# Nanobody mutants against the arabinose operon regulatory protein

The target is the arabinose operon regulatory protein of Klebsiella pneumoniae.

Target sequence: MPTTHGLTPSATILTPHIAQEVKIETLAAMVFISPSRLAHLFKNELGQTVYAWRETQRINRARWLIQSTSLPLNKIALSVGYSDPVYFTRLFRKHNGIPPGEYRKRYAEMKG

Starting nanobody, numbered sequentially rather than by an antibody scheme: QVQLVETGGGLVQAGGSLRLSCATSGFTFSNSFMGWYRQAPGKERELVASIIAGKIKIYADSVKGRFTISRDNAKNTISLEMNSLKPDDTAVYYCNILRLGGGIYQNWGQGTQVTVSS

Predicted complex (target, then binder):
């Protein structure tokens, strides 16, 4: 049974400090391998760090929510793990080339 | 909530085969870590096989070449195909899913007994 520091199996969805700082040590312990092994698997198989991979997954989800819903952008940012909407906007632009508001506008215009 | 149901355990002769399945409900697998773990009486639970980040397959050294983990996203299942079974493979096998969302969430199944007779 995994008994890693800072995380328990019974943790509720309201553990945002752990969610915001997903450490490789915690993930590795929960899947019963060393942090070094997990880092090497990510580098060799995905070509990126665990943290870079998570950022990409969060932004991909945000893009889907922008396309699929009318939720306010700050609510979308929170739902994918970003409490700072300015930081979220920067990350979204980094990954998609334009800010999330502009992305939503262009997507709506495409659908007509 | 997430429910994990293991099936496919049982009694088998050494050299035989079994296929374990773990059915899930309540979410998609796209960001999940999914795996099979086992625990024999008096021993610690150990990794058997896992799919890391939905893509990377890993195996314990003791089962490499004999066991294959796979997933079927359409059916929301993960499977463990076990070939060339040995008495040392006797254990309760558990499905485990670790998912990322707003937090980190882990679920264990109830377990299925695998017994390999000589």
């Amino acid at each position: 049974m995994p008994t890693t520091h800072g995380l328990t199996p019974s943790a509720t969805i309201l553990t945002p400090h752990i969610a915001q700082e997903v450490k490789i040590e915690t993930l590795a312990a929960m899947v019963f391998i060393s942090p070094s092994r997990l880092a090497h698997l990510f580098k060799n198989e995905l070509g990126q760090t665990v943290y870079a991979w998570r950022e990409t997954q969060r932004i991909n989800r945000a893009r889907w929510l922008i396309q699929s819903t009318s939720l306010p952008l700050n609510k979308i940012a929170l739902s994918v793990g970003y409490s700072d909407p300015v930081y979220f906007t920067r990350l979204f632009r980094k990954h998609n080339g334009i800010p999330p508001g502009e992305y939503r506008k262009r997507y709506a215009e495409m659908k007509g | 909530q997430v429910q994990l149901v293991e099936t496919g355990g049982g009694l088998v002769q050494a050299g035989g085969s079994l296929r374990l399945s773990c059915a899930t409900s309540g979410f998609t697998f796209s960001n999940s870590f999914m795996g099979w773990y086992r625990q024999a009486p008096g021993k610690e639970r150990e990794l058997v096989a896992s799919i890391i980040a939905g893509k990377i397959k890993i195996y314990a050294d003791s089962v490499k070449g004999r066991f294959t983990i796979s997933r079927d996203n359409a059916k929301n299942t993960i499977s463990l195909e076990m070939n060339s079974l040995k008495p040392d493979d006797t254990a309760v096998y558990y499905c485990n899913i670790l998912r990322l969302g707003g937090g980190i969430y882990q679920n264990w199944g109830q377990g299925t007994q695998v017994t390999v007779s000589s």

All structures and binding effects described here are computed, not measured.

1. The starting nanobody is the first template, the design to beat. Its I58, in CDR2, touches target I33 and L41, and its L100, in CDR3, lies against target W53 and R54. What do the swaps I58L and L100K do? Result: The pair is predicted to be tolerated, and the template is kept. The binder docks differently, with L58 on target V31 and I33 and K100 on target T26. The new contacts may roughly compensate for the old.

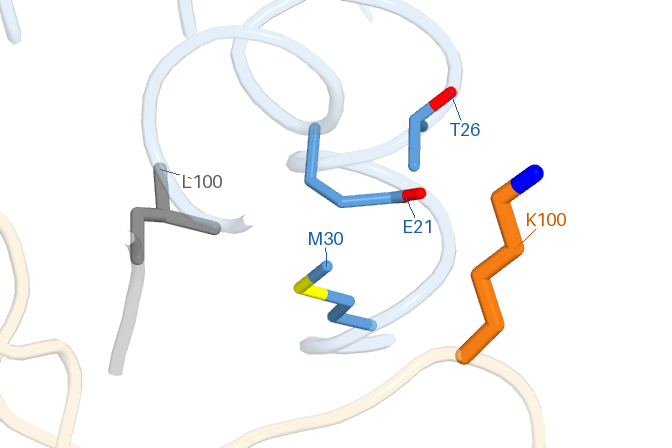
L100K near target E21, T26 and M30, with the old side chain overlaid in gray, the new one in orange and target residues in blue. Only one of the repeated predictions is pictured each time, with dashes for its possible hydrogen bonds; a bond that most other predictions lack is treated as absent in the text.

2. Binder A53, in CDR2, rests on target F42 and W53, while I104, in CDR3, meets target V22 and M30. How does a mutant with A53S and I104G fare? Result: It comes out far behind in the prediction and cannot be placed reliably on the target. A hydroxyl may suit the aromatic patch poorly, and glycine removes a hydrophobic side chain, so either swap could be responsible.

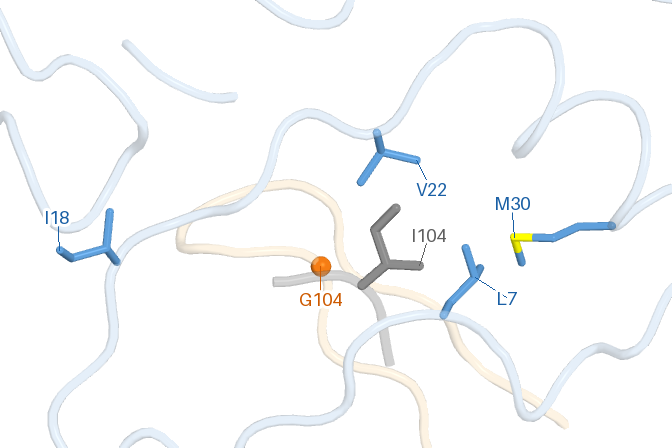
I104G with target L7, I18, V22 and M30.

3. Binder N31, in CDR1, touches target Q57, and binder L100 sits on target W53 and R54. What follows from N31F and L100F? Result: Predicted binding is about the same, and neither swap is kept. F31 reaches target Q57 and N60, and F100 contacts target L27 and W53. Binder G102 gains a backbone hydrogen bond with target S79, while binder Q106 loses its bond to the backbone of target M30. Gains and losses seem to cancel.

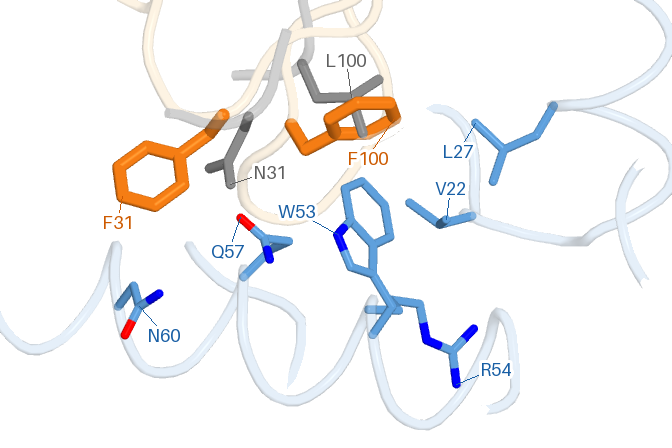
L100F and N31F among target V22, L27, W53, R54, Q57 and N60.

4. In CDR3, L100 contacts target W53 and R54, whereas Y105 only grazes target T12 and I13. What is the effect of L100I with Y105G? Result: The swaps are predicted to impair binding. In a shifted pose, I100 touches target W53 and Q57. Some hydrophobic contacts are exchanged for others, and binder Q106 loses its hydrogen bond to target M30. Glycine may loosen the loop, though its effect cannot be separated from that of isoleucine.

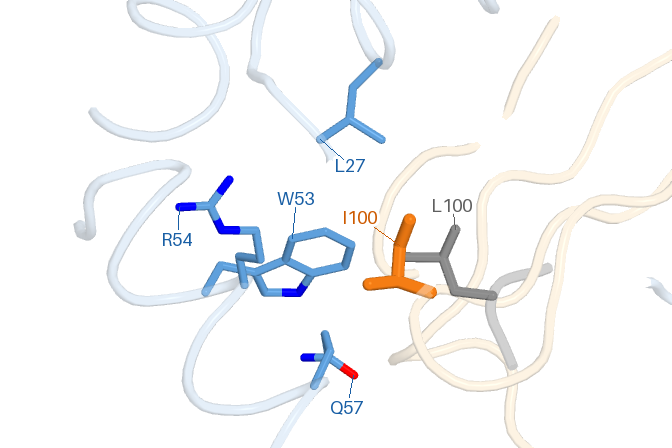
L100I beside target L27, W53, R54 and Q57.

5. Binder I52, in CDR2, leans on target F42, and binder Y105 brushes target T12 and I13. How does the complex respond to I52E and Y105P? Result: The pair is predicted to destabilize it severely, and no dependable pose emerges. Burying a carboxylate against phenylalanine would be costly, and proline could distort CDR3, but neither cause is isolated.

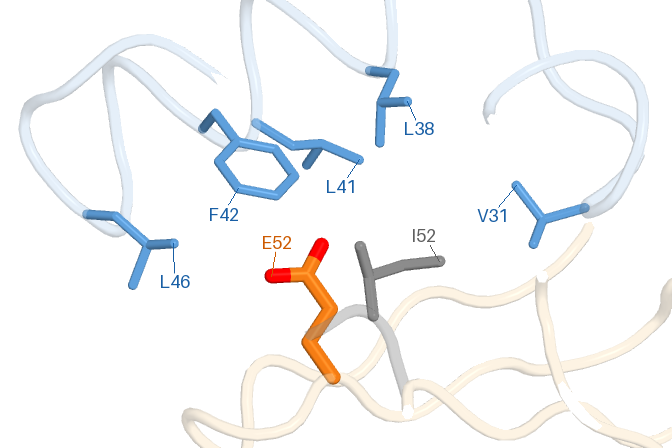
I52E overlaid near target V31, L38, L41, F42 and L46.

6. Binder A53 touches target F42 and W53, and binder I104 touches target V22 and M30. What happens when A53I and I104F enlarge both? Result: This mutant comes out behind in the prediction. I53 adds target L46 and F104 keeps the same partners, but the binder moves. Its N31, F33 and I52 lose target Q57, W53 and F42, respectively, which suggests that the added bulk displaces other side chains.

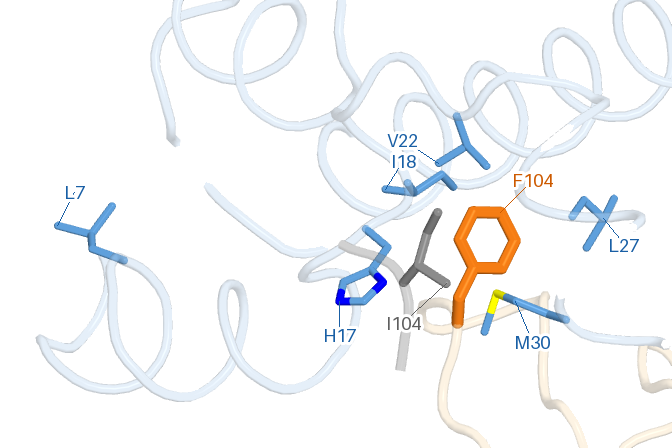
I104F with target L7, H17, I18, V22, L27 and M30.

7. With binder N31 on target Q57 and binder A53 on target F42 and W53, what do N31S and A53L bring? Result: They are predicted to diminish binding. S31 has no lasting partner, and L53 touches target F42 and L46 in a shifted pose. Binder F33 and I52 again lose target W53 and F42, and binder K55 loses target L46. The repeated pattern points to crowding at binder position 53.

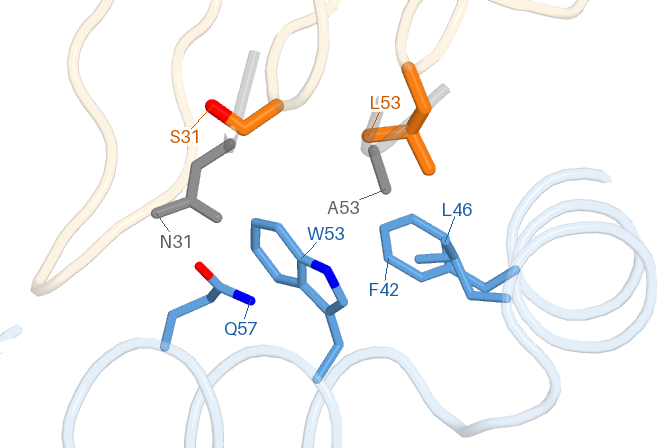
A53L and N31S with target F42, L46, W53 and Q57.

8. In CDR3, G101 makes no consistent contact, and Y105 skims target T12 and I13. Where does a mutant with G101I and Y105I land? Result: It comes out far ahead in the prediction and becomes the template. I101 settles against target Q57, R58, R61 and V80, and its backbone hydrogen-bonds to R58. The backbone of binder L100 also gains a bond to target R54. Since I105 has no steady partner, I101 is the likelier contributor, perhaps by covering valine and the aliphatic stems of the polar residues while steadying the loop.

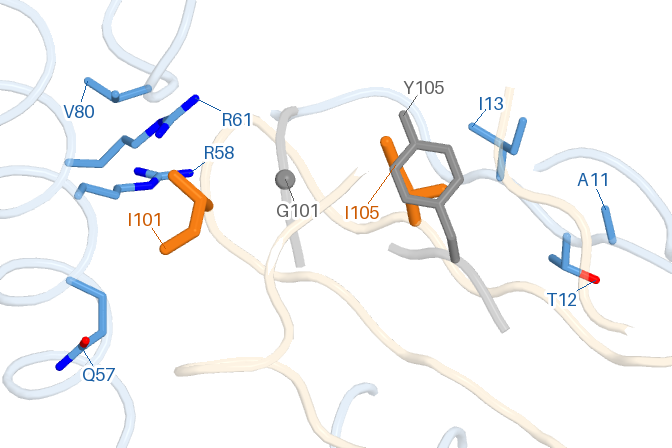
G101I and Y105I with target A11, T12, I13, Q57, R58, R61 and V80.

9. Binder R99, in CDR3, has no regular contact, while I101 lies on target Q57, R58, R61 and V80. What comes of R99D with I101G? Result: The combination is predicted to be highly damaging. The pose shifts, D99 finds no stable partner, and G101 only grazes the patch that isoleucine covered. This supports a role for the I101 side chain, although the charge reversal may also matter.

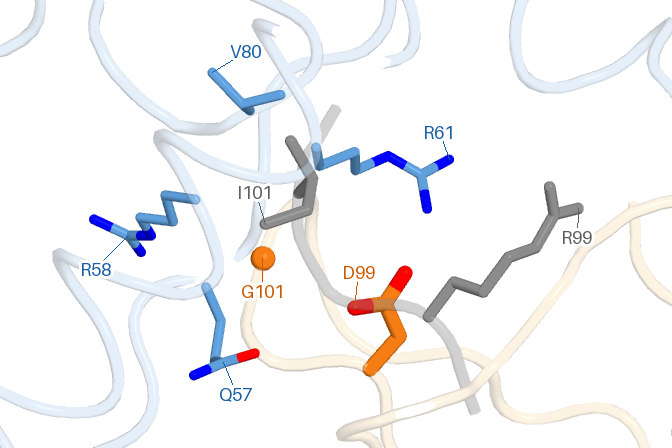
I101G and R99D near target Q57, R58, R61 and V80.

10. Binder N31 touches target Q57. Binder L100 now rests on target L27 and W53, with a backbone hydrogen bond to target R54. How do N31P and L100I compare with the template? Result: The mutant comes out about level in the prediction and is not adopted. P31 makes no steady contact, and I100 meets target V22, W53 and Q57 in a shifted pose. Binder T28 and F29 gain target W64, and binder S32 gains target W53, but I101 loses target Q57 and R58. Gains in CDR1 may offset losses in CDR3.

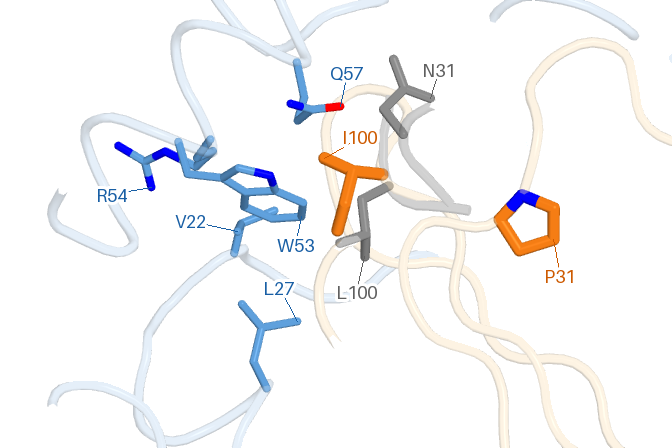
L100I and N31P with target V22, L27, W53, R54 and Q57.

11. Binder L100 engages target L27, W53 and R54, while G103, also in CDR3, just reaches target R54. What should be expected of L100E and G103L? Result: They are predicted to impair binding greatly. E100 retains only target W53, and L103 scarcely meets target P16. Binder I101 loses target R58 and V80, including the hydrogen bond. Despite the nearby target arginines, glutamate may fit this largely hydrophobic spot poorly, or replacing glycine may reshape the loop.

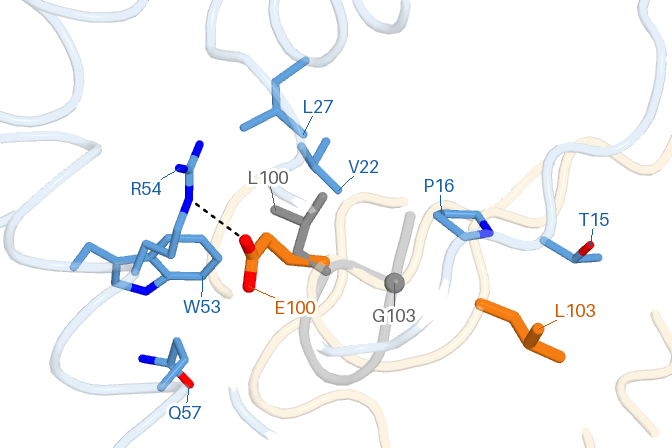
L100E and G103L among target T15, P16, V22, L27, W53, R54 and Q57.

12. Binder A53 sits against target F42 and W53, and binder I105 has no settled contact. What do A53S and I105L do? Result: The swaps are predicted to destabilize the complex sharply, leaving its arrangement uncertain. The change at 105 is conservative, and both mutants with A53S fare alike, so suspicion falls on placing a hydroxyl against aromatic rings.

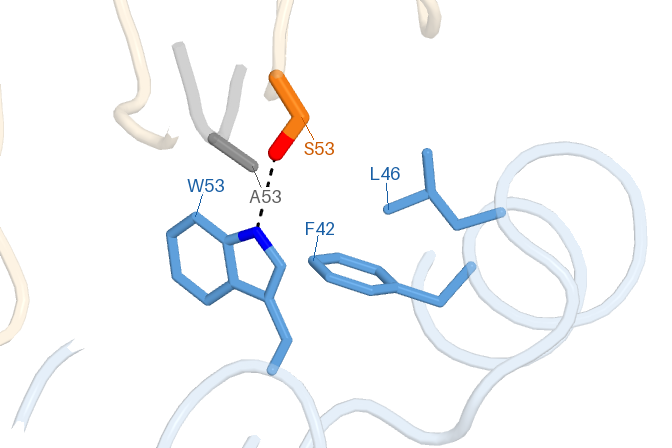
A53S beside target F42, L46 and W53.

13. Binder N31 contacts target Q57, while binder I105 lacks a regular partner. What is the outcome of N31P with I105R? Result: The pair is predicted to improve binding, and both swaps enter the template. Neither new residue holds a target contact. Binder S32 gains target W53 as binder F33 and L100 lose it, and F33 picks up target L38. Proline may stiffen CDR1 and arginine may suit an exposed site, but the contacts do not clearly explain the gain.

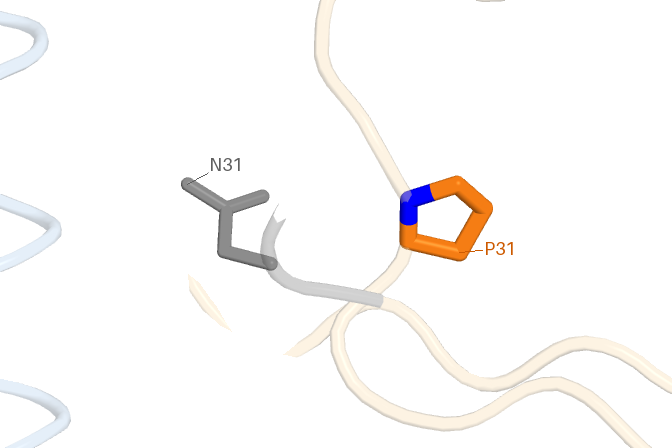
N31P, with the old binder laid onto the new pose and no target residue close enough to draw.

14. In this template, F29 of CDR1 lies on target R61 and W64, and binder I104 touches target V22 and M30. How do F29D and I104Y fare? Result: They are predicted to diminish binding. D29 has no lasting contact, while Y104 keeps both partners. Binder L98 gains target V31, and binder K64 no longer sits near the like charge of target R37. These benefits are apparently outweighed by lost aromatic packing at 29, extra bulk at 104, or both.

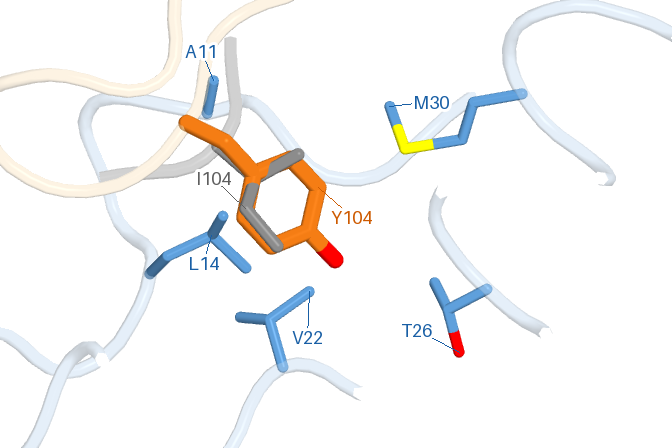
I104Y overlaid near target A11, L14, V22, T26 and M30.

15. Binder L100 touches target L27 and R54, and binder I101 covers target Q57, R58, R61 and V80. Their backbones bond to R54 and R58, respectively. What follows from L100H and I101G? Result: The mutant comes out far behind in the prediction. The binder shifts, leaving H100 on target E21 and G101 faintly touching target Q20, and binder F33 trades target L38 and F42 for M30. As in mutant 9, removing I101 probably frees the loop from its anchor, and histidine may add to the loss.

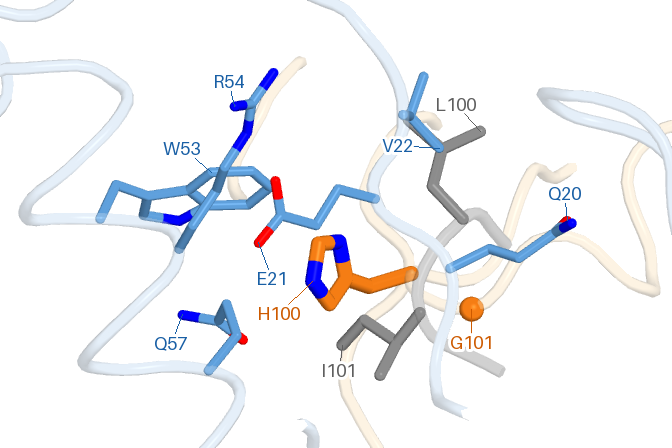
L100H and I101G overlaid near target Q20, E21, V22, W53, R54 and Q57.

16. Binder K57, in CDR2, has no steady partner, and binder L100 contacts target L27 and R54. What is the effect of K57I with L100I? Result: The swaps are predicted to boost binding, and both are kept. I100 retains those contacts and the backbone bond to target R54, and adds target W53. Binder I101 gains target W53 and R54 while losing V80, and binder L98 gains target V31. Closer CDR3 packing is a plausible reason. However, L100I brings no predicted gain in mutants 4 and 10, so context seems to matter, and I57 may help indirectly despite having no stable contact.

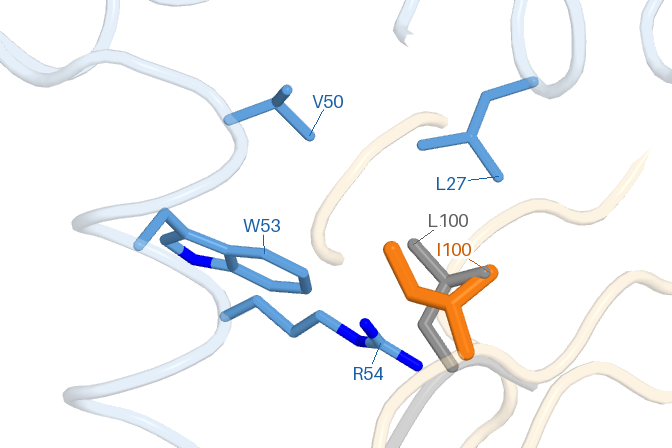
L100I with target L27, V50, W53 and R54.

Mutant 16 is the best design overall and comes out far ahead of the start in the prediction, with a confidently modelled interface. It carries N31P, K57I, L100I, G101I and Y105R.

Final sequence: QVQLVETGGGLVQAGGSLRLSCATSGFTFSPSFMGWYRQAPGKERELVASIIAGKIIIYADSVKGRFTISRDNAKNTISLEMNSLKPDDTAVYYCNILRIIGGIRQNWGQGTQVTVSS

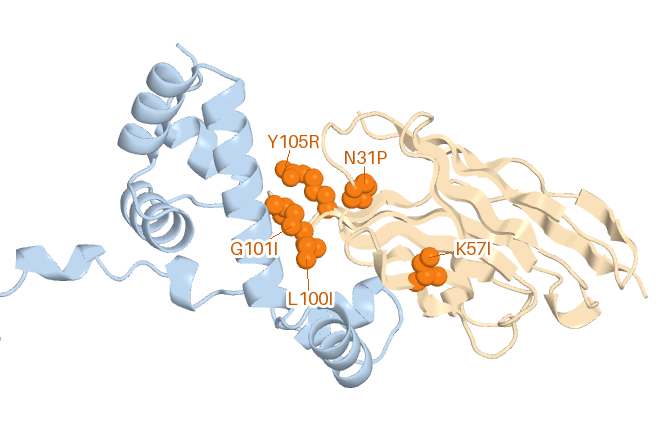
The whole final complex, with the target in pale blue, the binder in pale orange and side chains that differ from the start as orange spheres.

The predictions favor a mostly hydrophobic binding surface supported by hydrogen bonds involving the backbone. In CDR3, they favor isoleucine at 101 against target W53, R54, Q57, R58 and R61, and leucine or isoleucine at 100, with the loop backbone bonded to target R54 and R58. Binder L98, I104 and Q106 gather around target M30. In CDR2, they favor a small, nonpolar A53 and a hydrophobic I52 on target F42, with binder I56 and I58 on target L41. Binder F29 supplies an aromatic ring for target R61 and W64, binder F33 covers target V31, L38 and F42, and framework Y37, R45 and W108 meet target F32. Binder positions 31 and 105 need no direct contact, and accept proline and arginine, respectively.

The predictions disfavor mutants with glycine at binder position 101, serine or bulky residues at 53, acidic residues at 29, 52, 99 or 100, glycine or aromatic rings at 104, and glycine or proline at 105. Because every mutant carries two swaps, each of these single-position preferences remains an inference.